# A Tyrosine Among Helices: Questions on Binding a Rhabditida MANF Homolog

The most distinctive feature of this site is a tyrosine on a target helix. It offers a flat aromatic face for packing and a hydroxyl for hydrogen bonding, so a binder can approach it in two ways. The target is the mesencephalic astrocyte-derived neurotrophic factor homolog from Rhabditida. The structures and the binding outcomes alike are computed from modelled complexes, not measured.

Target: MLAGFAALLLIAGSALAQQKPCEVCVKVLTDAMAKVPEAEKSKPDSITKVIREHCKDTRNKDHKFCFYIGALPESATSIMVDVSKPLSWSMPPEKVCEKLKAKDAQICELKYDKPLDWKNIDLKKMRVKELKNILNEWGEVCKGCTEKSEFVKKIEELKPKYVKEEL

Starting binder: MDEEDRKFVEEKLIELREMARRVKKNRYRNQRERHPGMSKEETERQVDKEIESLIKFELRWIKKELEEFRRRKRLQ

The two are predicted to dock like this:
């Protein structure tokens, strides 16, 4: 009995360790639906309005997703009905995104950049280019750095300023 | 524009070309399924307008990414 449960948990754990399908689509729709008043969640037009308002202030991959579904003014095509209508039926964002994938695969190809696992990272094993990208994301410069070890040292010095333990 | 900038742009343009080809194929198929009475010529015309809009959007994004890439190089 215990061995069977442990095997099932290991299989489930492995599946959850992979990058989630349609992660940008799922996140944007989840965030937008959280802004829809409960009384309006069955109304496709209300959901469309909230998604369009949410999309105005999105950046990066979220903004590309908004363009792809037609939620931005400059979008040439709108599939908003294919988004808002299933959401109004209480279909979870994960399922809505799977249906959208069948119509337009680039929607689910959007992925966030992988966040660094600061607890388990070994900076010494990273390439110099990757170390430079960390500093650039922080807006920092490693003046006079030529060797990998110098970049690693600079990042370690700055880590407390930019990397915070979250609860 | 130096060699690193050129490689950066070339990789992004290759990715965009492949994306545009896939999206065009999917959009044409979807449009034919939804509007079977529309002529093939009109379907292609509408899909081409959609693809032009997509390419325009992605080129603005690539330009922004190149500027950021070059800025990061200067700060090193």
């Amino acid at each position: 009995m215990l061995a069977g449960f442990a095997a099932l948990l290991l299989i489930a754990g492995s599946a959850l360790a992979q990058q989630k399908p349609c992660e940008v689509c799922v996140k944007v729709l989840t965030d937008a639906m959280a802004k829809v008043p409960e009384a309006e969640k069955s109304k496709p037009d209300s959901i469309t309005k909230v998604i369009r308002e949410h999309c105005k202030d999105t950046r990066n991959k979220d903004h590309k997703f908004c363009f792809y579904i037609g939620a931005l003014p400059e979008s040439a095509t709108s599939i908003m009905v294919d988004v808002s209508k299933p959401l109004s039926w209480s279909m979870p964002p994960e399922k809505v995104c799977e249906k959208l994938k069948a119509k337009d695969a680039q929607i689910c190809e959007l992925k966030y950049d992988k966040p660094l696992d600061w607890k388990n990272i070994d900076l010494k094993k990273m390439r110099v280019k990757e170390l430079k990208n960390i500093l650039n994301e922080w807006g920092e410069v490693c003046k006079g750095c030529t060797e990998k070890s110098e970049f690693v040292k600079k990042i370690e010095e700055l880590k407390p300023k930019y990397v915070k333990e979250e609860l | 524009m130096d060699e690193e900038d050129r490689k950066f742009v070339e990789e992004k343009l290759i990715e965009l070309r492949e994306m545009a080809r896939r999206v065009k194929k999917n959009r044409y198929r979807n449009q034919r399924e939804r509007h079977p009475g529309m002529s093939k010529e009109e379907t292609e015309r509408q899909v081409d307008k959609e693809i032009e809009s997509l390419i325009k959007f992605e080129l603005r994004w690539i330009k922004k990414e190149l500027e950021e890439f070059r800025r990061r190089k200067r700060l090193q």

The tyrosine is target Tyr68. Near it lie target Phe67, Lys64 and His63 on the same helix, Gln106 and Glu109 on another, and loop residues including Asn60, Glu74, Ala76, Thr77 and Asp104.

The binder is a 76-residue minibinder that meets this surface with two helices. On helix 1, Met19 packs against target Tyr68 and Gln106, while Arg22 and Arg27 form salt bridges with target Glu109 and Asp104. On helix 2, Leu54 and Phe57 cover the greasy patch around target Phe67, Glu58 pairs with target Lys64, and Trp61 lies over target Asn60 and Lys64.

Each mutant below is built on the running best, the strongest design so far by prediction. Try to guess each outcome before reading on.

## Around Lys64 and Tyr68

Does the mutant carrying glutamate 58 to serine and arginine 72 to methionine weaken or strengthen the predicted association with the target?

Result: It is predicted to weaken it, and the running best stays as it was. On helix 2, Glu58 forms a salt bridge with target Lys64 and a hydrogen bond with target Tyr68; Arg72 only grazes target Asn136 and Glu137. The mutant has no reliable modelled placement, so its new contacts cannot be read. Losing the negative charge opposite Lys64 may contribute, but the two mutations are not separated.

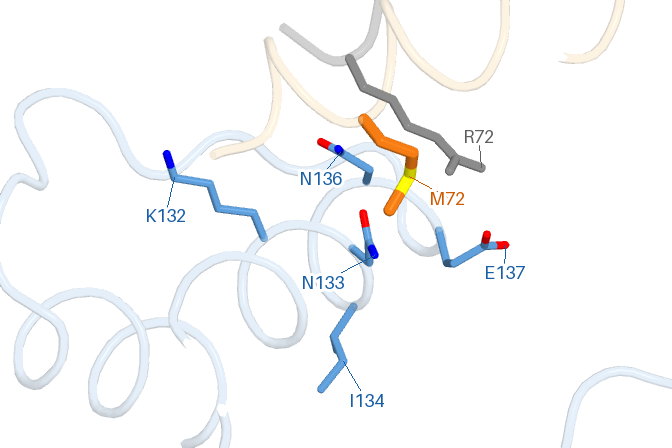
Close-up of arginine 72 to methionine laid onto the earlier design's pose, with the old side chain gray, the new one orange and target residues Lys132, Asn133, Ile134, Asn136 and Glu137 blue. These views use one predicted model apiece and draw its polar contacts as dashes; a bond that most other predictions lack is treated as absent in the text.

Would glutamate 58 to arginine, on its own, tend to improve or spoil binding?

Result: It tends to spoil it, by prediction, and the running best is kept. Glu58 is again the residue that pairs with target Lys64 and hydrogen-bonds to target Tyr68. Arginine reverses the charge, and the model no longer settles on a dependable pose. A likely reason is that two positive side chains, Arg58 and target Lys64, repel each other.

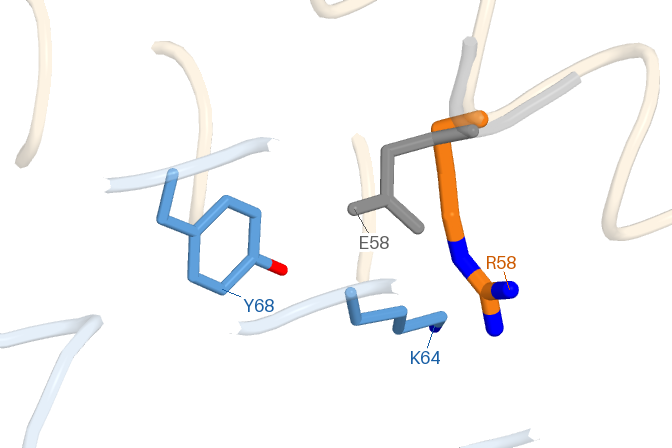
Close-up of glutamate 58 to arginine laid onto the earlier design's pose, with target residues Lys64 and Tyr68.

## The Lys103 edge

How would binding shift if the binder took on asparagine 26 to phenylalanine?

Result: It would likely weaken, according to the prediction, so the running best does not change. Asn26, on helix 1, makes only slight contact with target Lys103 and Ala105. With phenylalanine there, no trustworthy placement emerges. The bulk of the ring may be hard to fit at this edge, though the old contacts are too sparse to settle the matter.

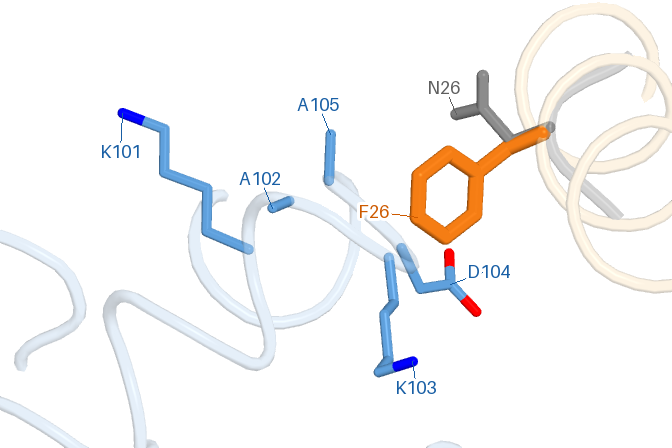
Close-up of asparagine 26 to phenylalanine laid onto the earlier design's pose, with target residues Lys101, Ala102, Lys103, Asp104 and Ala105.

## The Phe67 patch and its charged rim

How does the double mutant, phenylalanine 57 to isoleucine with glutamate 58 to isoleucine, compare with the running best?

Result: It probably underperforms the running best, which is retained. Before the change, Phe57 packs against target Lys64 and Phe67, and its helix 2 neighbour Glu58 supplies the salt bridge to Lys64. Afterwards the modelled pose is too uncertain to interpret. The pair gives up both an aromatic ring and a negative charge, either of which could matter; this mutant cannot say which.

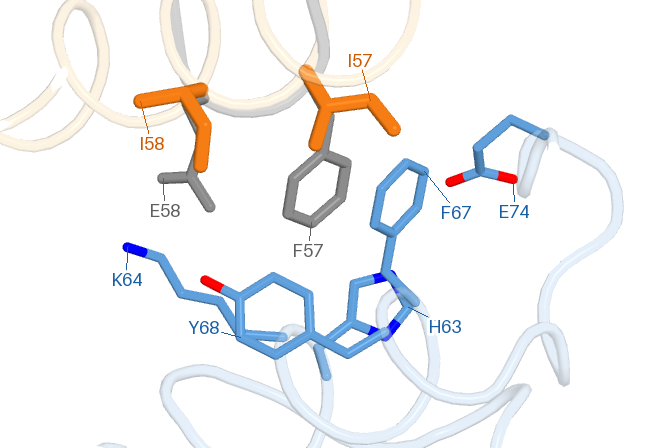
Close-up of phenylalanine 57 to isoleucine and glutamate 58 to isoleucine laid onto the earlier design's pose, with target residues His63, Lys64, Phe67, Tyr68 and Glu74.

Does glutamate 58 to proline weaken or strengthen the predicted association?

Result: The prediction is that it weakens it, leaving the running best in place. Glu58 starts with its salt bridge to target Lys64 and hydrogen bond to target Tyr68. The proline mutant yields no pose firm enough to show what replaces them. Proline's side chain carries no charge to offer Lys64, which plausibly accounts for some of the loss.

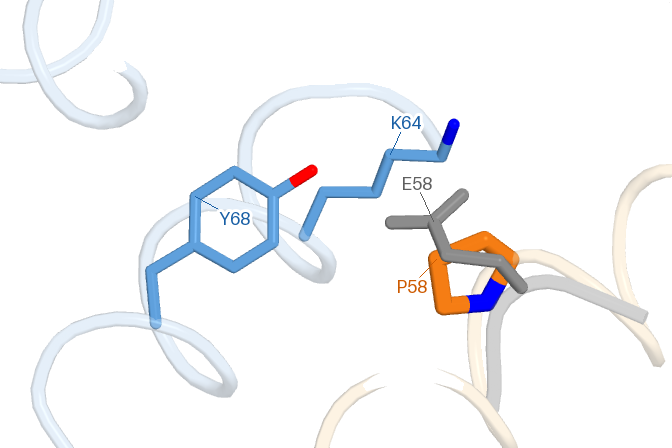
Close-up of glutamate 58 to proline laid onto the earlier design's pose, with target residues Lys64 and Tyr68.

Would phenylalanine 57 to leucine, combined with glutamine 76 to tyrosine, tend to improve or spoil binding?

Result: It tends to spoil it, as modelled, and the running best carries on. Phe57 packs against target Lys64 and Phe67, whereas Gln76, in the loop at the chain's end, has no lasting contact with the target. The mutant's placement is unreliable. Leucine stays greasy but lacks the aromatic ring, which may be what is missed, although the tyrosine could also play a part.

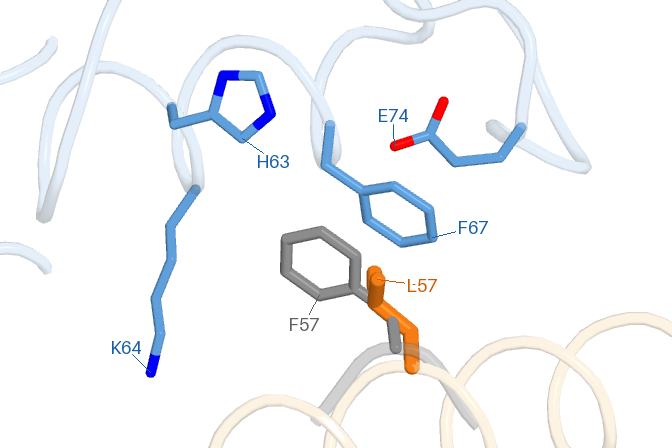
Close-up of phenylalanine 57 to leucine laid onto the earlier design's pose, with target residues His63, Lys64, Phe67 and Glu74.

## From Thr77 to Asn60 along helix 2

How would binding shift if the binder took on glutamate 50 to tyrosine and tryptophan 61 to phenylalanine?

Result: It would probably strengthen, and this mutant becomes the running best. Glu50 packs on target Thr77 and hydrogen-bonds to it; Tyr50 instead packs on target Phe67 and hydrogen-bonds to target Gln106. Phe61 keeps tryptophan's packing on target Asn60 and Lys64. Binder Arg60 also gains a salt bridge with target Glu74. Tyrosine's ring may suit the greasy Phe67, but credit cannot be divided between the mutations.

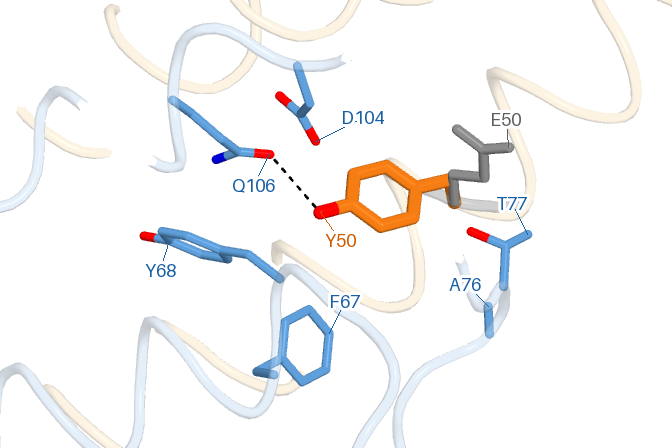
Close-up of glutamate 50 to tyrosine, with the old binder laid onto the new pose and target residues Phe67, Tyr68, Ala76, Thr77, Asp104 and Gln106.

How do serine 53 to alanine and phenylalanine 61 to methionine, made together, compare with the running best?

Result: The mutant probably outperforms it and takes its place. At the mutated positions little changes: residue 53 still packs on target Ala76, and residue 61 still packs on target Asn60 and Lys64. Elsewhere, Tyr50 now also packs on target Thr77, and binder Glu65 gains a salt bridge with target Lys64. These gains fit a stronger prediction, but the contacts do not show which mutation is responsible.

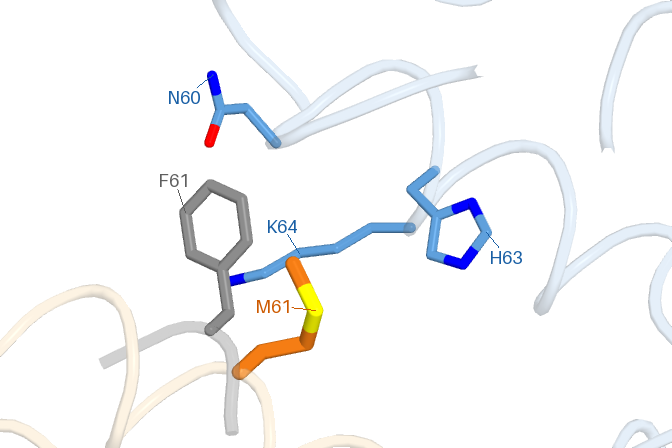
Close-up of phenylalanine 61 to methionine, with target residues Asn60, His63 and Lys64.

## The Tyr68 and Gln106 pair

Does methionine 19 to glutamine weaken or strengthen the predicted association?

Result: It is predicted to strengthen it, by a large margin, and the mutant becomes the running best. In the design it replaces, Met19 on helix 1 makes only light contact with target Tyr68 and Gln106. Gln19 hydrogen-bonds to both. The likely reason is polarity: glutamine can answer polar groups that methionine's greasy side chain cannot. Met61 also gains packing on target His63.

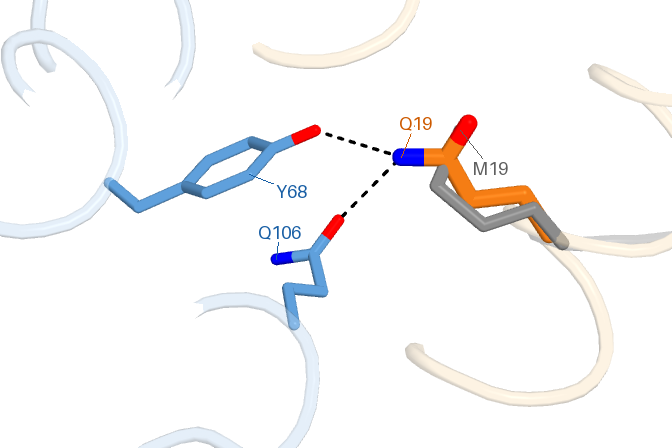
Close-up of methionine 19 to glutamine, with the old binder laid onto the new pose and target residues Tyr68 and Gln106.

## The Thr77, Lys103 and Asp104 side

Would glutamate 18 to lysine and tyrosine 50 to glutamate together tend to improve or spoil binding?

Result: They seem to do neither in the prediction, so the running best stays. Residue 18, on helix 1, has no steady target contact before or after. At position 50, glutamate keeps the packing on target Thr77 but loses tyrosine's packing on target Phe67 and its hydrogen bond to target Gln106. The contacts do not explain why that loss costs so little, and the lysine may or may not compensate.

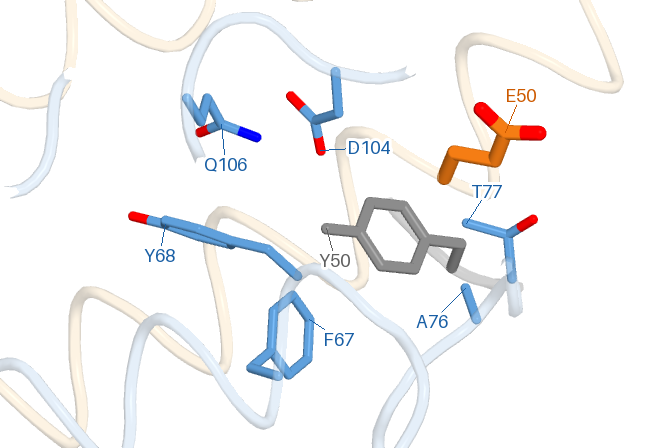
Close-up of tyrosine 50 to glutamate, with target residues Phe67, Tyr68, Ala76, Thr77, Asp104 and Gln106.

How would binding shift if the binder took on arginine 34 to aspartate?

Result: It would probably not shift, and the running best is unchanged. Arg34, on helix 1, sits close to target Lys103, positive beside positive. Asp34 turns that into a salt bridge. The charges match better, yet the prediction barely responds; perhaps this contact contributes little to the whole.

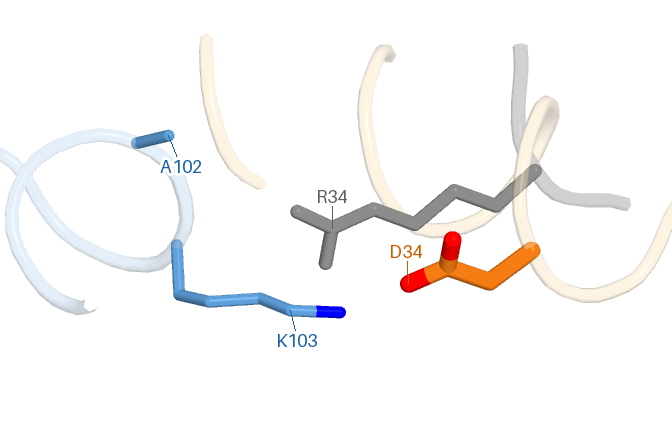
Close-up of arginine 34 to aspartate, with target residues Ala102 and Lys103.

How does arginine 27 to glutamine compare with the running best?

Result: It probably underperforms it, and the running best holds. Arg27, on helix 1, makes a salt bridge with target Asp104 and a hydrogen bond with target Thr77. Gln27 merely brushes Asp104, and Tyr50 loses its packing on target Phe67. The probable reason is that glutamine, being neutral, cannot replace the positive charge facing Asp104.

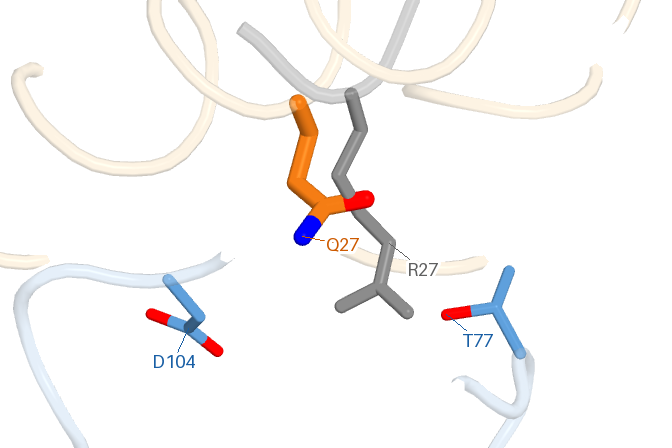
Close-up of arginine 27 to glutamine, with target residues Thr77 and Asp104.

## Tyr68 and its neighbours

Does glutamine 19 to leucine weaken or strengthen the predicted association?

Result: It is predicted to weaken it greatly, so the running best stands. Gln19 hydrogen-bonds to target Tyr68 and Gln106; Leu19 touches Tyr68 only lightly. Tyr50 picks up packing on target Ala76, evidently without making up the difference. Leucine's side chain cannot hydrogen-bond, which probably explains much of the drop.

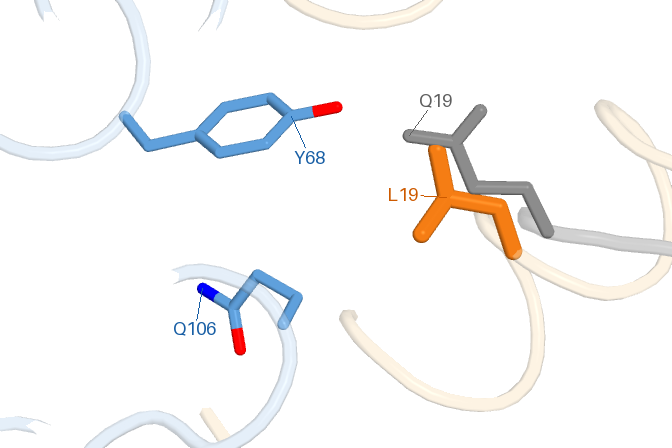
Close-up of glutamine 19 to leucine, with target residues Tyr68 and Gln106.

Would the same glutamine 19 to leucine mutation, now joined by lysine 73 to arginine, tend to improve or spoil binding?

Result: It tends to spoil it, by prediction, and the running best remains. Leu19 again loses both hydrogen bonds and keeps only a faint touch on target Tyr68. Residue 73, on helix 2, has no steady target contact as lysine or as arginine. The binder's modelled pose shifts, and Tyr50 loses its hydrogen bond to target Gln106. As before, the missing polar group at position 19 is the likeliest cause.

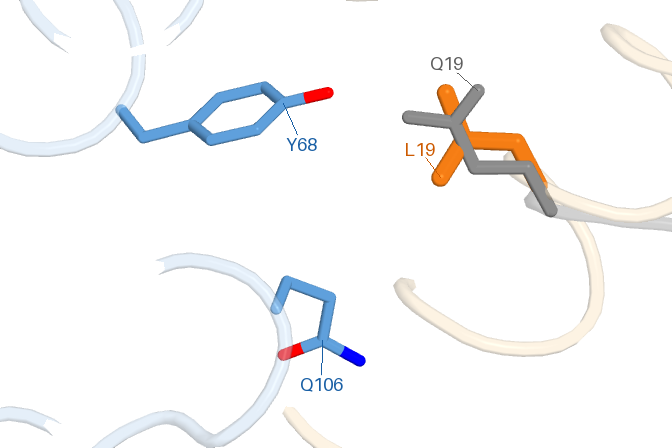
Close-up of glutamine 19 to leucine in the mutant that also carries lysine 73 to arginine, with target residues Tyr68 and Gln106.

How would binding shift if the binder took on leucine 54 to tyrosine?

Result: It would likely weaken, and by a large amount, so the running best is kept. Leu54, on helix 2, packs on target Phe67 and Tyr68, and Tyr54 still does. The visible loss is elsewhere: Gln19 gives up its hydrogen bonds to target Tyr68 and Gln106. Tyrosine's greater size may disturb this crowded spot.

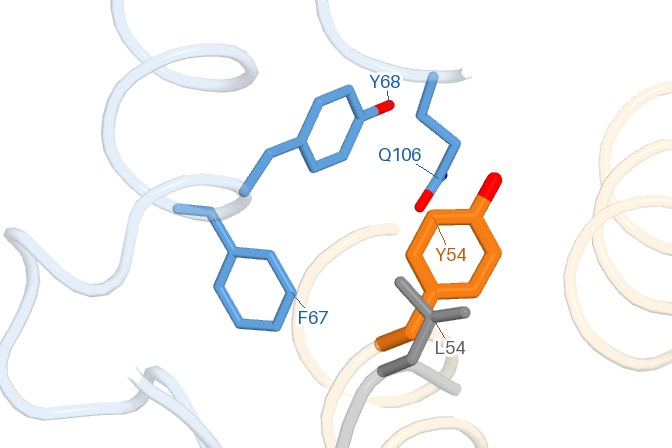
Close-up of leucine 54 to tyrosine, with target residues Phe67, Tyr68 and Gln106.

## The greasy patch and Lys64

How does phenylalanine 57 to aspartate compare with the running best?

Result: It probably underperforms by a wide margin, and the running best is retained. Phe57 now packs on target His63, Lys64, Phe67 and Leu72, a broader footprint than in the starting design. The aspartate mutant gives no dependable pose. A small, charged side chain is a poor substitute for a ring against greasy Phe67 and Leu72, which likely underlies the result.

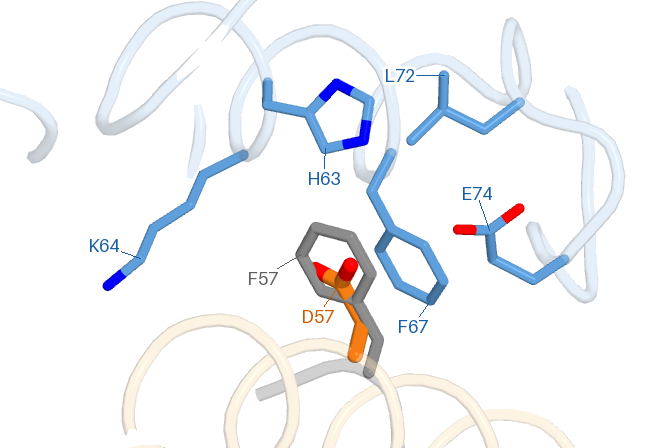
Close-up of phenylalanine 57 to aspartate laid onto the earlier design's pose, with target residues His63, Lys64, Phe67, Leu72 and Glu74.

Does glutamate 58 to proline, retested in the current running best, weaken or strengthen the predicted association?

Result: The prediction is that it weakens it severely, and the running best does not move. Here Glu58 packs on target Lys64 as well as forming a salt bridge with it, and still hydrogen-bonds to target Tyr68. With proline, the model again finds no convincing placement. The lost negative charge remains a reasonable explanation, as for every other replacement tried here.

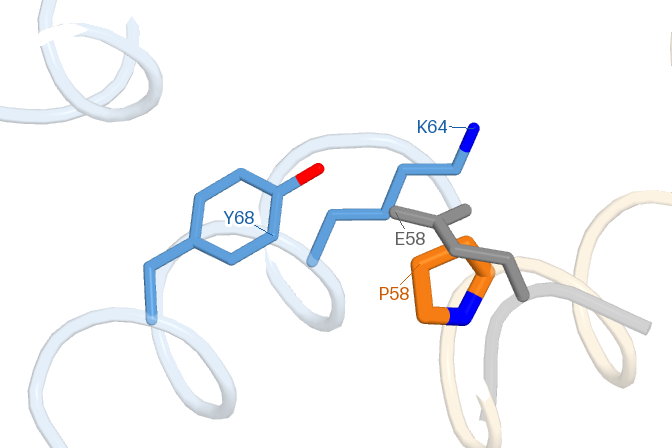
Close-up of glutamate 58 to proline laid onto the earlier design's pose, with target residues Lys64 and Tyr68.

## What this target wants from a binder

The overall best is the methionine 19 to glutamine mutant, which also carries tyrosine 50, alanine 53 and methionine 61. It is predicted to bind far better than the starting design, and its modelled interface is confident. Whether it really binds is unknown.

Best design: MDEEDRKFVEEKLIELREQARRVKKNRYRNQRERHPGMSKEETERQVDKYIEALIKFELRMIKKELEEFRRRKRLQ

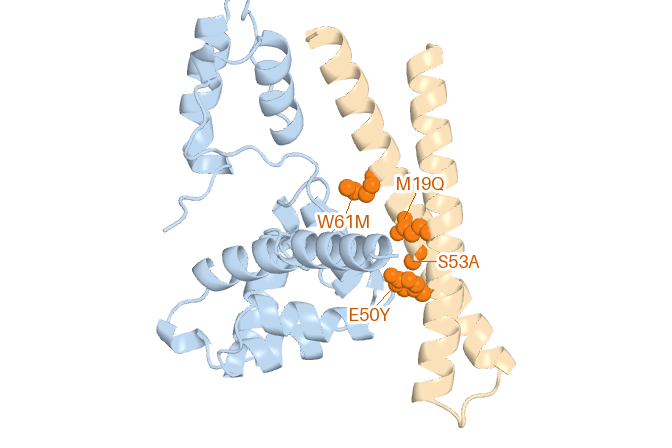
The whole complex, with the target pale blue, the binder pale orange and the side chains that differ from the starting design shown as orange spheres.

The predictions favor a polar side chain at position 19 that can hydrogen-bond to target Tyr68 and Gln106. Glutamine does this; methionine and leucine do not, and both rank lower.

At position 58 they favor glutamate, facing target Lys64. Arginine and proline each fare worse alone, and serine and isoleucine fare worse in company. At position 57 they favor phenylalanine against the greasy patch. Aspartate is clearly disfavored; leucine and isoleucine were tried only alongside other mutations, so the case against them is weaker. Leucine suits position 54 better than tyrosine, even though both pack on the same target residues.

On helix 1, a positive charge at position 27 suits target Asp104, and phenylalanine at position 26 is best avoided. Position 34 appears tolerant: reversing its charge changes little.

Lessons from positions 50, 53 and 61 stay tentative, because their mutations always came in pairs. Tyrosine 50 arrives with a gain, yet glutamate there, paired with a change at position 18, ranks about the same. Methionine 61 and alanine 53 belong to the best design, but neither has been tested alone.

The broad advice is to match charge with opposite charge at Lys64 and Asp104, keep an aromatic ring over Phe67, and meet Tyr68 with a partner for its polar side as well as its greasy face.